# Mutating a nanobody against a Treponema Hpt domain

The target, an Hpt domain-containing protein from Treponema sp.: MEEILDIQWGLNLADNDEQLYRTLLEFYLSDNKFDVKELHRLIMISKDEAASYIHRVKGASRQIGAKAASSQGQLIEDILREKATGNLAPLINVFCGIYEKTLKAVNAYLGTEEN

The starting nanobody: EVQLVESGGGLVQAGGSLRLFCAASGFTGPVKYNAWLRQAPGKRREWVALISGSGSTVYADSVKDRFTISRDNAKNTVSLQMNSLKPEDTAIYFCARREKGRPELWGQGTQVTVSS

The two are predicted to dock like this:
Amino acid sequence: MEEILDIQWGLNLADNDEQLYRTLLEFYLSDNKFDVKELHRLIMISKDEAASYIHRVKGASRQIGAKAASSQGQLIEDILREKATGNLAPLINVFCGIYEKTLKAVNAYLGTEEN
Amino acid sequence: EVQLVESGGGLVQAGGSLRLFCAASGFTGPVKYNAWLRQAPGKRREWVALISGSGSTVYADSVKDRFTISRDNAKNTVSLQMNSLKPEDTAIYFCARREKGRPELWGQGTQVTVSS
């Protein structure tokens, strides 16, 4: 089971710079929003564009330590790029749940005082 | 008044390099971070590279090992060296700066176009 948000791992990627890490979390909330309607729209017109969309969200998730979102995003990306087979609908539903938990964890961390 | 002005954009072939510059004026406080972001047509703005006040850097996975953010405090400039450019890097690139206790400020952007 992958962690929803691994703070220490994300901090290590940000050179243990708390202000930098919090900036990445803020960008995650504002600049890397996942919209399931957009993903479905892209799937209808181009699997490659849909794969690029989820790839970007997956990468942003990895950078902050959101391991569950990153892992689930990878599963979806692999199917969209035809590197694996599977039913996208349930995998996307699981991703939406993980993403919501990720947002809650990010907001909870940002609500704490800087050390 | 505080300003950020980007320069160095242009047209380049895939595999080529560009160096972007961000000149800052009117800032007096300690920097919290500088950043480069980009926005491709029809896509959401994404951060590309960040440099903290202490000089720590972080890069988006899509540009890691190809782009380098640097800051020259004496010249009050931030730069982005972009190597091994791909058509996917085509975007308007914005620099941003945040000082402690102040809102983030943005430049007007500079166009980078990478032809195949």

The site is mostly helical. The target's Leu20, Thr23, Leu24 and Phe27 form a largely hydrophobic patch, with Asp15, Asp17, Glu26 and Asp31 supplying negative charge and Arg56, Arg62 and Gln63 a further polar region. The nanobody meets it with both CDR loops and framework.

Every structure and binding verdict here comes from computation, not experiment. Numbering is sequential along each chain, rather than by an antibody scheme. All mutations are in the nanobody, and each variant is built on and compared with the baseline, the best design so far.

## 1. Ser52Tyr/Arg98His

Would Ser52Tyr/Arg98His tighten or loosen the grip on the target?

Loosen it greatly, the prediction says. In the baseline, Ser52 in CDR2 hydrogen-bonds to the target's Asp17, and Arg98 in CDR3 forms a salt bridge with its Glu26. Tyrosine is much bulkier than serine, and histidine is shorter than arginine and mostly uncharged. The variant has no reliable pose, and either mutation could be responsible.

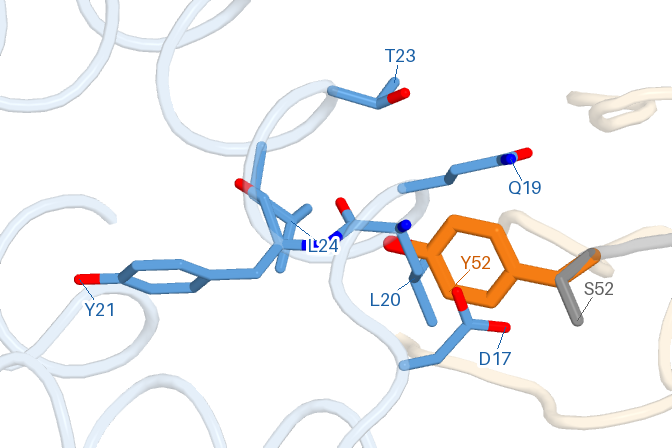
Ser52Tyr laid onto the baseline pose, with the old side chain gray, the new one orange and target residues, including Asp17 and Leu20, blue. Each close-up shows one of several predicted models, with close polar atoms joined by dashes; the text counts only contacts that most of the models share.

## 2. Leu50Trp

Does binding get worse or better with Leu50Trp?

Worse, by prediction. Leu50 in CDR2 nestles among the target's Leu20, Thr23, Leu24 and Phe27. Tryptophan is also hydrophobic, but its rigid rings may not fit there, and the model cannot place the variant with confidence.

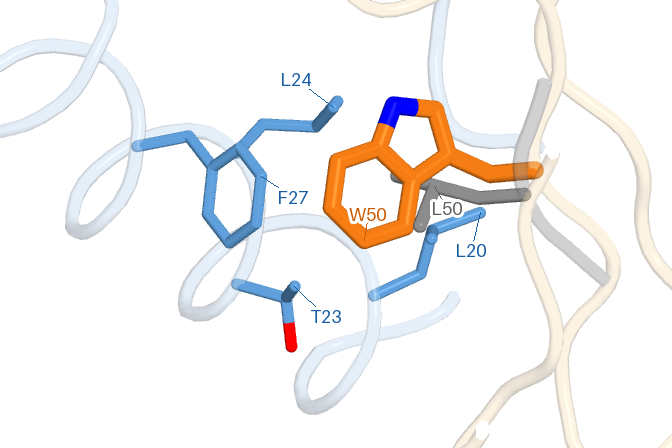
Leu50Trp with the target's Leu20, Thr23, Leu24 and Phe27.

## 3. Ser52Val

Is Ser52Val an upgrade over the baseline?

No, it is a predicted downgrade. Valine trades the hydrogen bond to the target's Asp17 for contact with its Leu20 and Thr23. Elsewhere, the nanobody's Ser56 bonds to Asp17 and its Lys32 pairs with Glu26. However, its Trp47 loses Leu24, its Leu50 loses Leu20 and Leu24, and its Glu104 approaches the like-charged Asp31. The loosened hydrophobic center plausibly outweighs the gains.

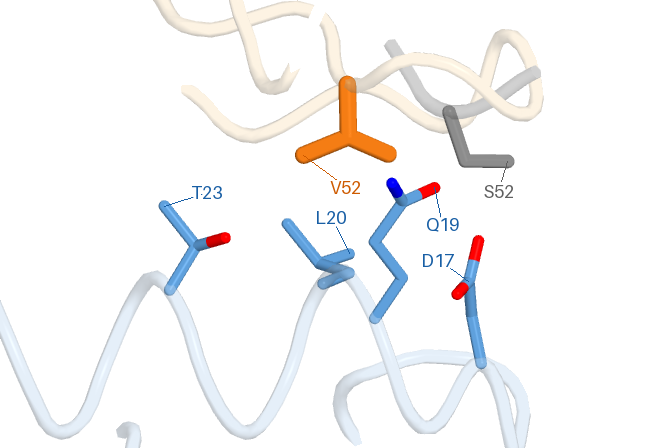
Ser52Val with the target's Asp17, Leu20 and Thr23.

## 4. Ser52Ile

Does Ser52Ile strengthen or weaken the complex?

It weakens the modelled complex. Isoleucine adds bulk and has no hydroxyl to offer the target's Asp17. No dependable pose shows what replaces that bond.

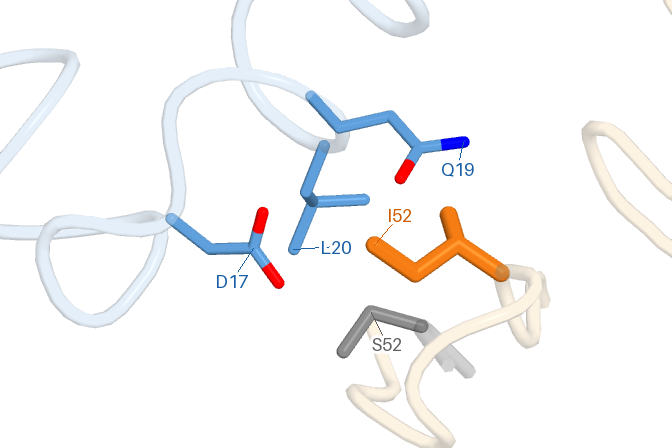
Ser52Ile with the target's Asp17, Gln19 and Leu20.

## 5. Ser52Thr

Is Ser52Thr positive, negative or null for affinity?

Strongly negative, as computed, and the pose is uncertain. Threonine keeps a hydroxyl that could bond to the target's Asp17, so serine's small, unbranched shape may matter too. The contacts do not explain why it fares worse than valine or isoleucine.

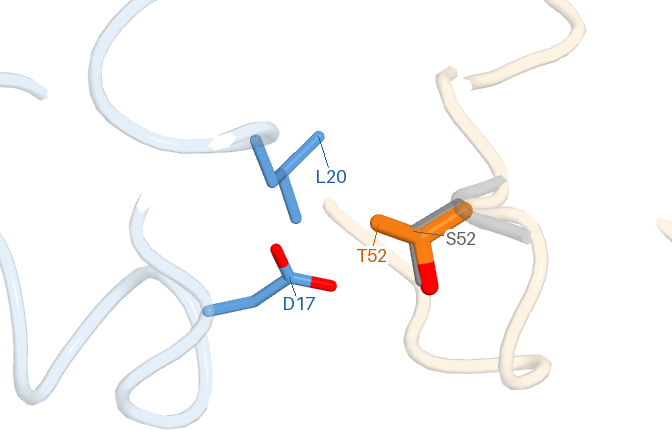
Ser52Thr laid onto the baseline pose, with the target's Asp17 and Leu20.

## 6. Leu50Tyr/Glu104Met

Does Leu50Tyr/Glu104Met damage the interface?

Yes, predicted binding suffers badly. Tyrosine replaces a well-packed leucine, while methionine replaces a CDR3 glutamate that only grazes the target's Phe27. Crowding at position 50 would fit the tryptophan result, but the pose is unresolved and neither mutation is isolated.

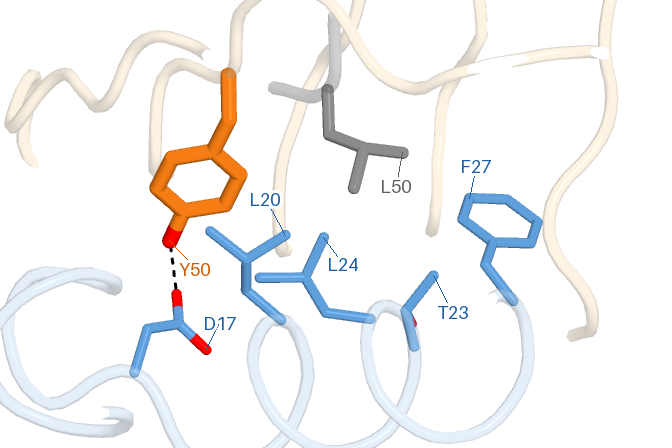
Leu50Tyr with the target's Leu20, Thr23, Leu24 and Phe27.

## 7. Val58Met

Would Val58Met tighten or loosen the grip?

It is expected to loosen it. Val58 in CDR2 rests against the target's Leu20 and Leu24. Longer, more flexible methionine yields no trustworthy pose, suggesting that compactness matters alongside hydrophobicity.

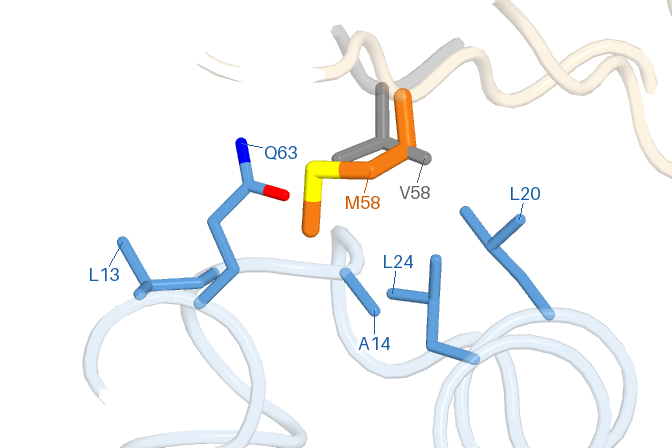
Val58Met with the target's Ala14, Leu20 and Leu24.

## 8. Ser54Tyr

Is binding better or worse with Ser54Tyr?

Most likely neither, by prediction. Ser54 in CDR2 gives up its hydrogen bond to the target's Asp17, and tyrosine merely brushes Asp17 and Gln19. That bond seems dispensable, perhaps because neighboring Ser52 also serves Asp17.

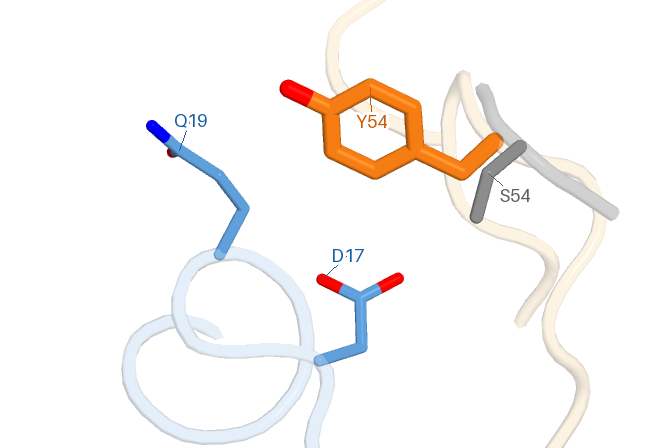
Ser54Tyr with the target's Asp17 and Gln19.

## 9. Arg98Tyr

Is Arg98Tyr an upgrade for binding?

No, it is a steep predicted downgrade, without a credible pose. Neutral tyrosine cannot reproduce arginine's salt bridge to the target's Glu26. This mutation stands alone, so it points to Arg98 as an anchor.

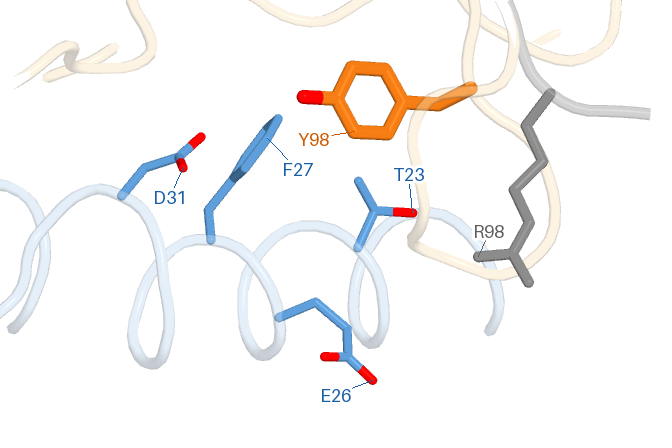
Arg98Tyr with the target's Glu26, Phe27 and Asp31.

## 10. Val58Phe/Lys100Arg

Does Val58Phe/Lys100Arg strengthen or weaken the complex?

Weakens it, according to the model, which settles on no firm pose. Lys100 in CDR3 has no lasting target contact, and arginine keeps its charge. A ring replacing valine against the target's Leu20 and Leu24 is the likelier cause, though unproven.

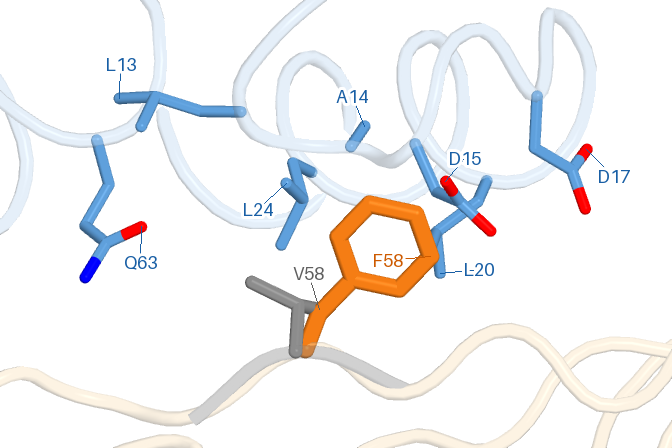
Val58Phe laid onto the baseline pose, with the target's Ala14, Leu20 and Leu24.

## 11. Ser52Met

How does Ser52Met rate for affinity?

Negative, in the prediction, with the pose in doubt. Methionine is unbranched, but it is long and cannot replace serine's hydrogen bond to the target's Asp17. Flexibility apparently does not compensate.

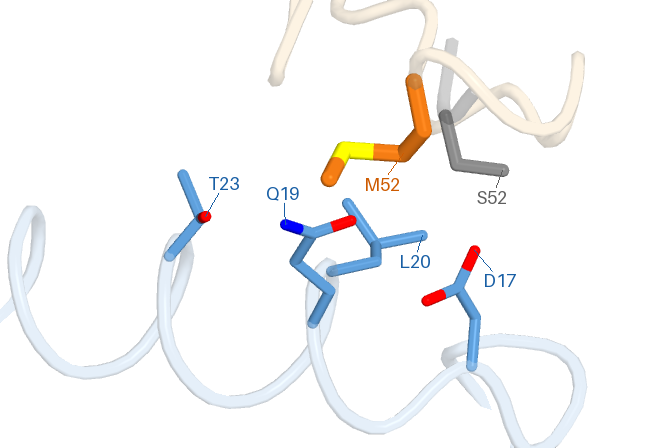
Ser52Met with the target's Asp17, Gln19 and Leu20.

## 12. Lys32Glu/Thr57Lys

Does Lys32Glu/Thr57Lys harm the interface?

No, predicted binding benefits, and both mutations enter the baseline. In CDR1, Lys32 skims the target's Gln19 and Glu114, whereas Glu32 skims Gln19 and Thr23. In CDR2, Thr57 has no persistent contact, and Lys57 just reaches the target's Leu20. Such faint contacts do not explain the gain or credit either mutation.

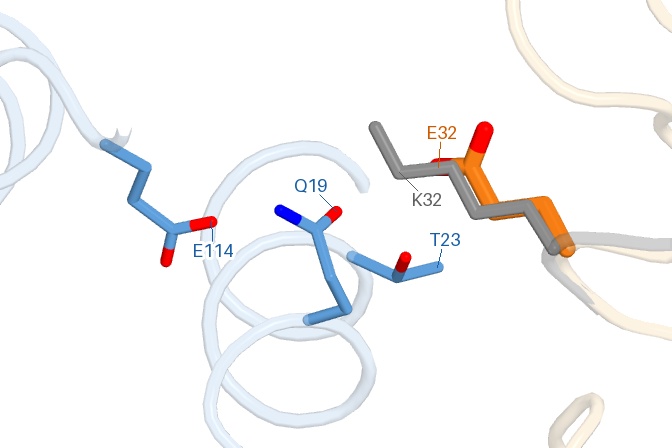
Lys32Glu with the target's Gln19, Thr23 and Glu114.

## 13. Ser54Leu

Would Ser54Leu tighten or loosen the hold?

Likely neither, as modelled, so serine stays. Leucine loses the hydrogen bond and scarcely meets the target's Asp17, while the nanobody's Ser52 gains contact with the target's Leu20. As with tyrosine, position 54 appears forgiving.

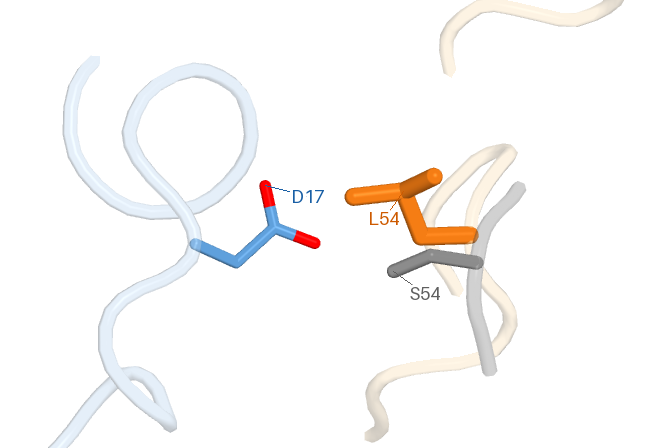
Ser54Leu with the target's Asp17.

## 14. Gly29Ser

Does binding get worse or better with Gly29Ser?

Neither, by computation, and glycine is kept. This CDR1 position makes no sustained target contact with either residue. The nanobody's Asp61 picks up packing against the target's Gln63, without evident benefit.

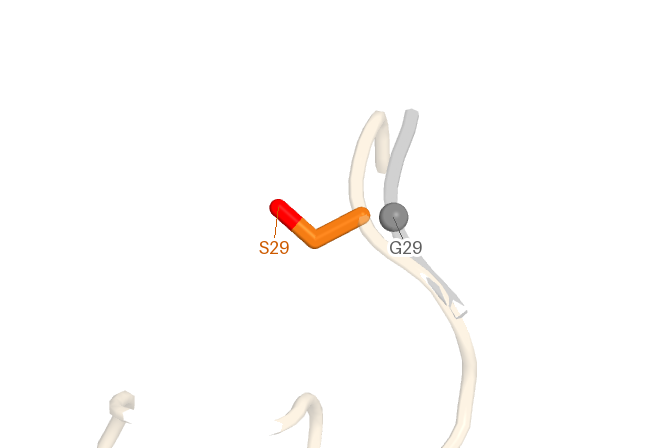
Gly29Ser, with no target residue close enough to be drawn.

## 15. Tyr33Leu/Val58Asn

Is Tyr33Leu/Val58Asn an upgrade over the baseline?

No, it is a large predicted downgrade. Tyr33 in CDR1 lies against the target's Thr23 and Phe27, and leucine removes its ring. Asparagine puts a polar amide where valine meets the target's Leu20 and Leu24, a plausible mismatch. The pose is unreliable, and the blame cannot be divided.

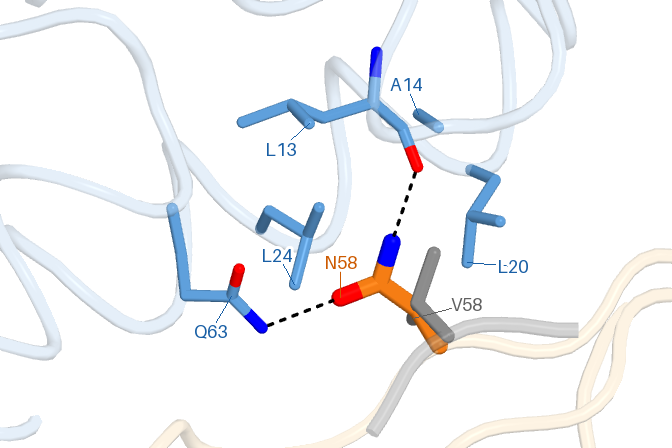
Val58Asn with the target's Ala14, Leu20 and Leu24.

## 16. Leu50Met/Val58Phe

Does Leu50Met/Val58Phe strengthen or weaken the complex?

It sharply weakens the computed complex, leaving no convincing pose. Both original residues contact the target's Leu20 and Leu24, and Leu50 also meets Phe27. Both replacements are hydrophobic, so altered shape is a likely problem.

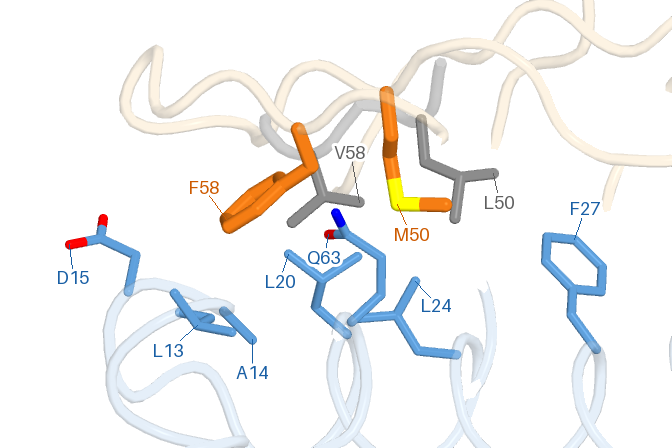
Leu50Met/Val58Phe with the target's Leu20, Leu24 and Phe27.

## 17. Tyr33Val

Is Tyr33Val positive, negative or null for affinity?

Strongly positive, by prediction, and it joins the baseline. Tyrosine contacts the target's Thr23 and Phe27, while valine fits against Gln19, Leu20 and Thr23. The nanobody's Ala35 and framework Leu37 now reach Phe27, its Arg44 gains a backbone hydrogen bond with the target's Arg56, and its Lys64 no longer sits near the like-charged Arg62. Removing the ring may let the surfaces seat more closely. It also hints that Val58Asn hurt the Tyr33Leu variant, although leucine is not tested alone.

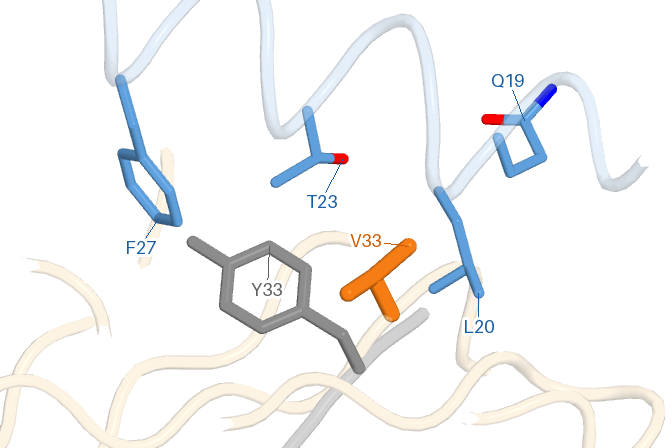
Tyr33Val with the target's Gln19, Leu20, Thr23 and Phe27.

## 18. Glu104Arg

Does Glu104Arg damage the interface?

No, binding is expected to improve, and the mutation is kept. In this baseline, Glu104 sits near the target's Glu26, negative against negative. Arginine forms a salt bridge there and leans on the target's Phe27, which the nanobody's Leu50 releases. Turning repulsion into attraction probably explains the gain.

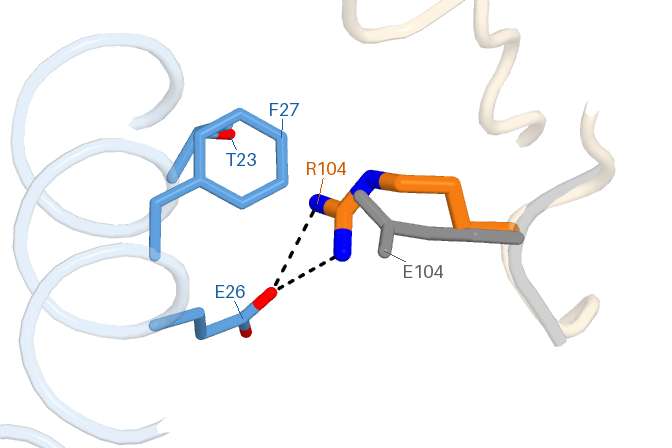
Glu104Arg with the target's Thr23, Glu26 and Phe27.

## The resulting design

The best design carries Lys32Glu/Tyr33Val/Thr57Lys/Glu104Arg. It is predicted to bind far better than the start, with a confidently modelled interface.

Its sequence: EVQLVESGGGLVQAGGSLRLFCAASGFTGPVEVNAWLRQAPGKRREWVALISGSGSKVYADSVKDRFTISRDNAKNTVSLQMNSLKPEDTAIYFCARREKGRPRLWGQGTQVTVSS

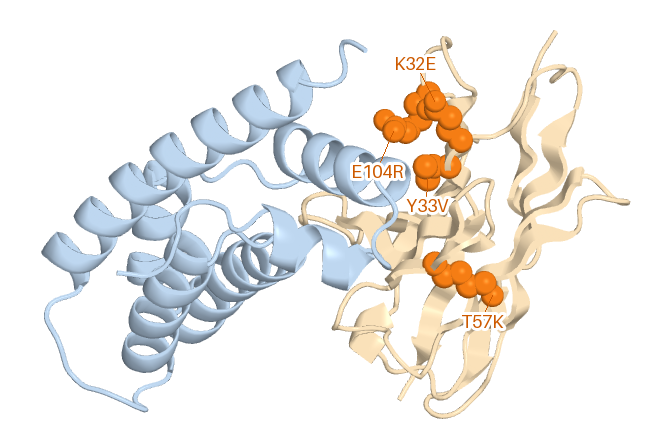
The whole complex, with the target pale blue, the nanobody pale orange and side chains that differ from the start as orange spheres.

## What does this target want from a binder?

The predictions favor compact hydrophobic side chains over the target's Leu20, Thr23 and Leu24, supplied by the nanobody's Val33, Leu50 and Val58. Its Ala35, Leu37, Trp47 and Trp106 surround the target's Phe27.

At the acidic rim, they favor arginines at nanobody positions 98 and 104 for the target's Glu26, and a small serine at 52 for its Asp17, which Ser56 also bonds along with Asp15. Framework Arg45, Glu46 and Asp61 pair with the target's Asp31, Arg56 and Arg62, respectively, though no variant tests them. Glu32 and Lys57 are favored only as a pair, while positions 29 and 54 tolerate the mutations tried.

The predictions argue against larger side chains at nanobody positions 50, 52 and 58, keeping tyrosine at 33, removing the positive charge at 98, and placing an acid opposite the target's Glu26.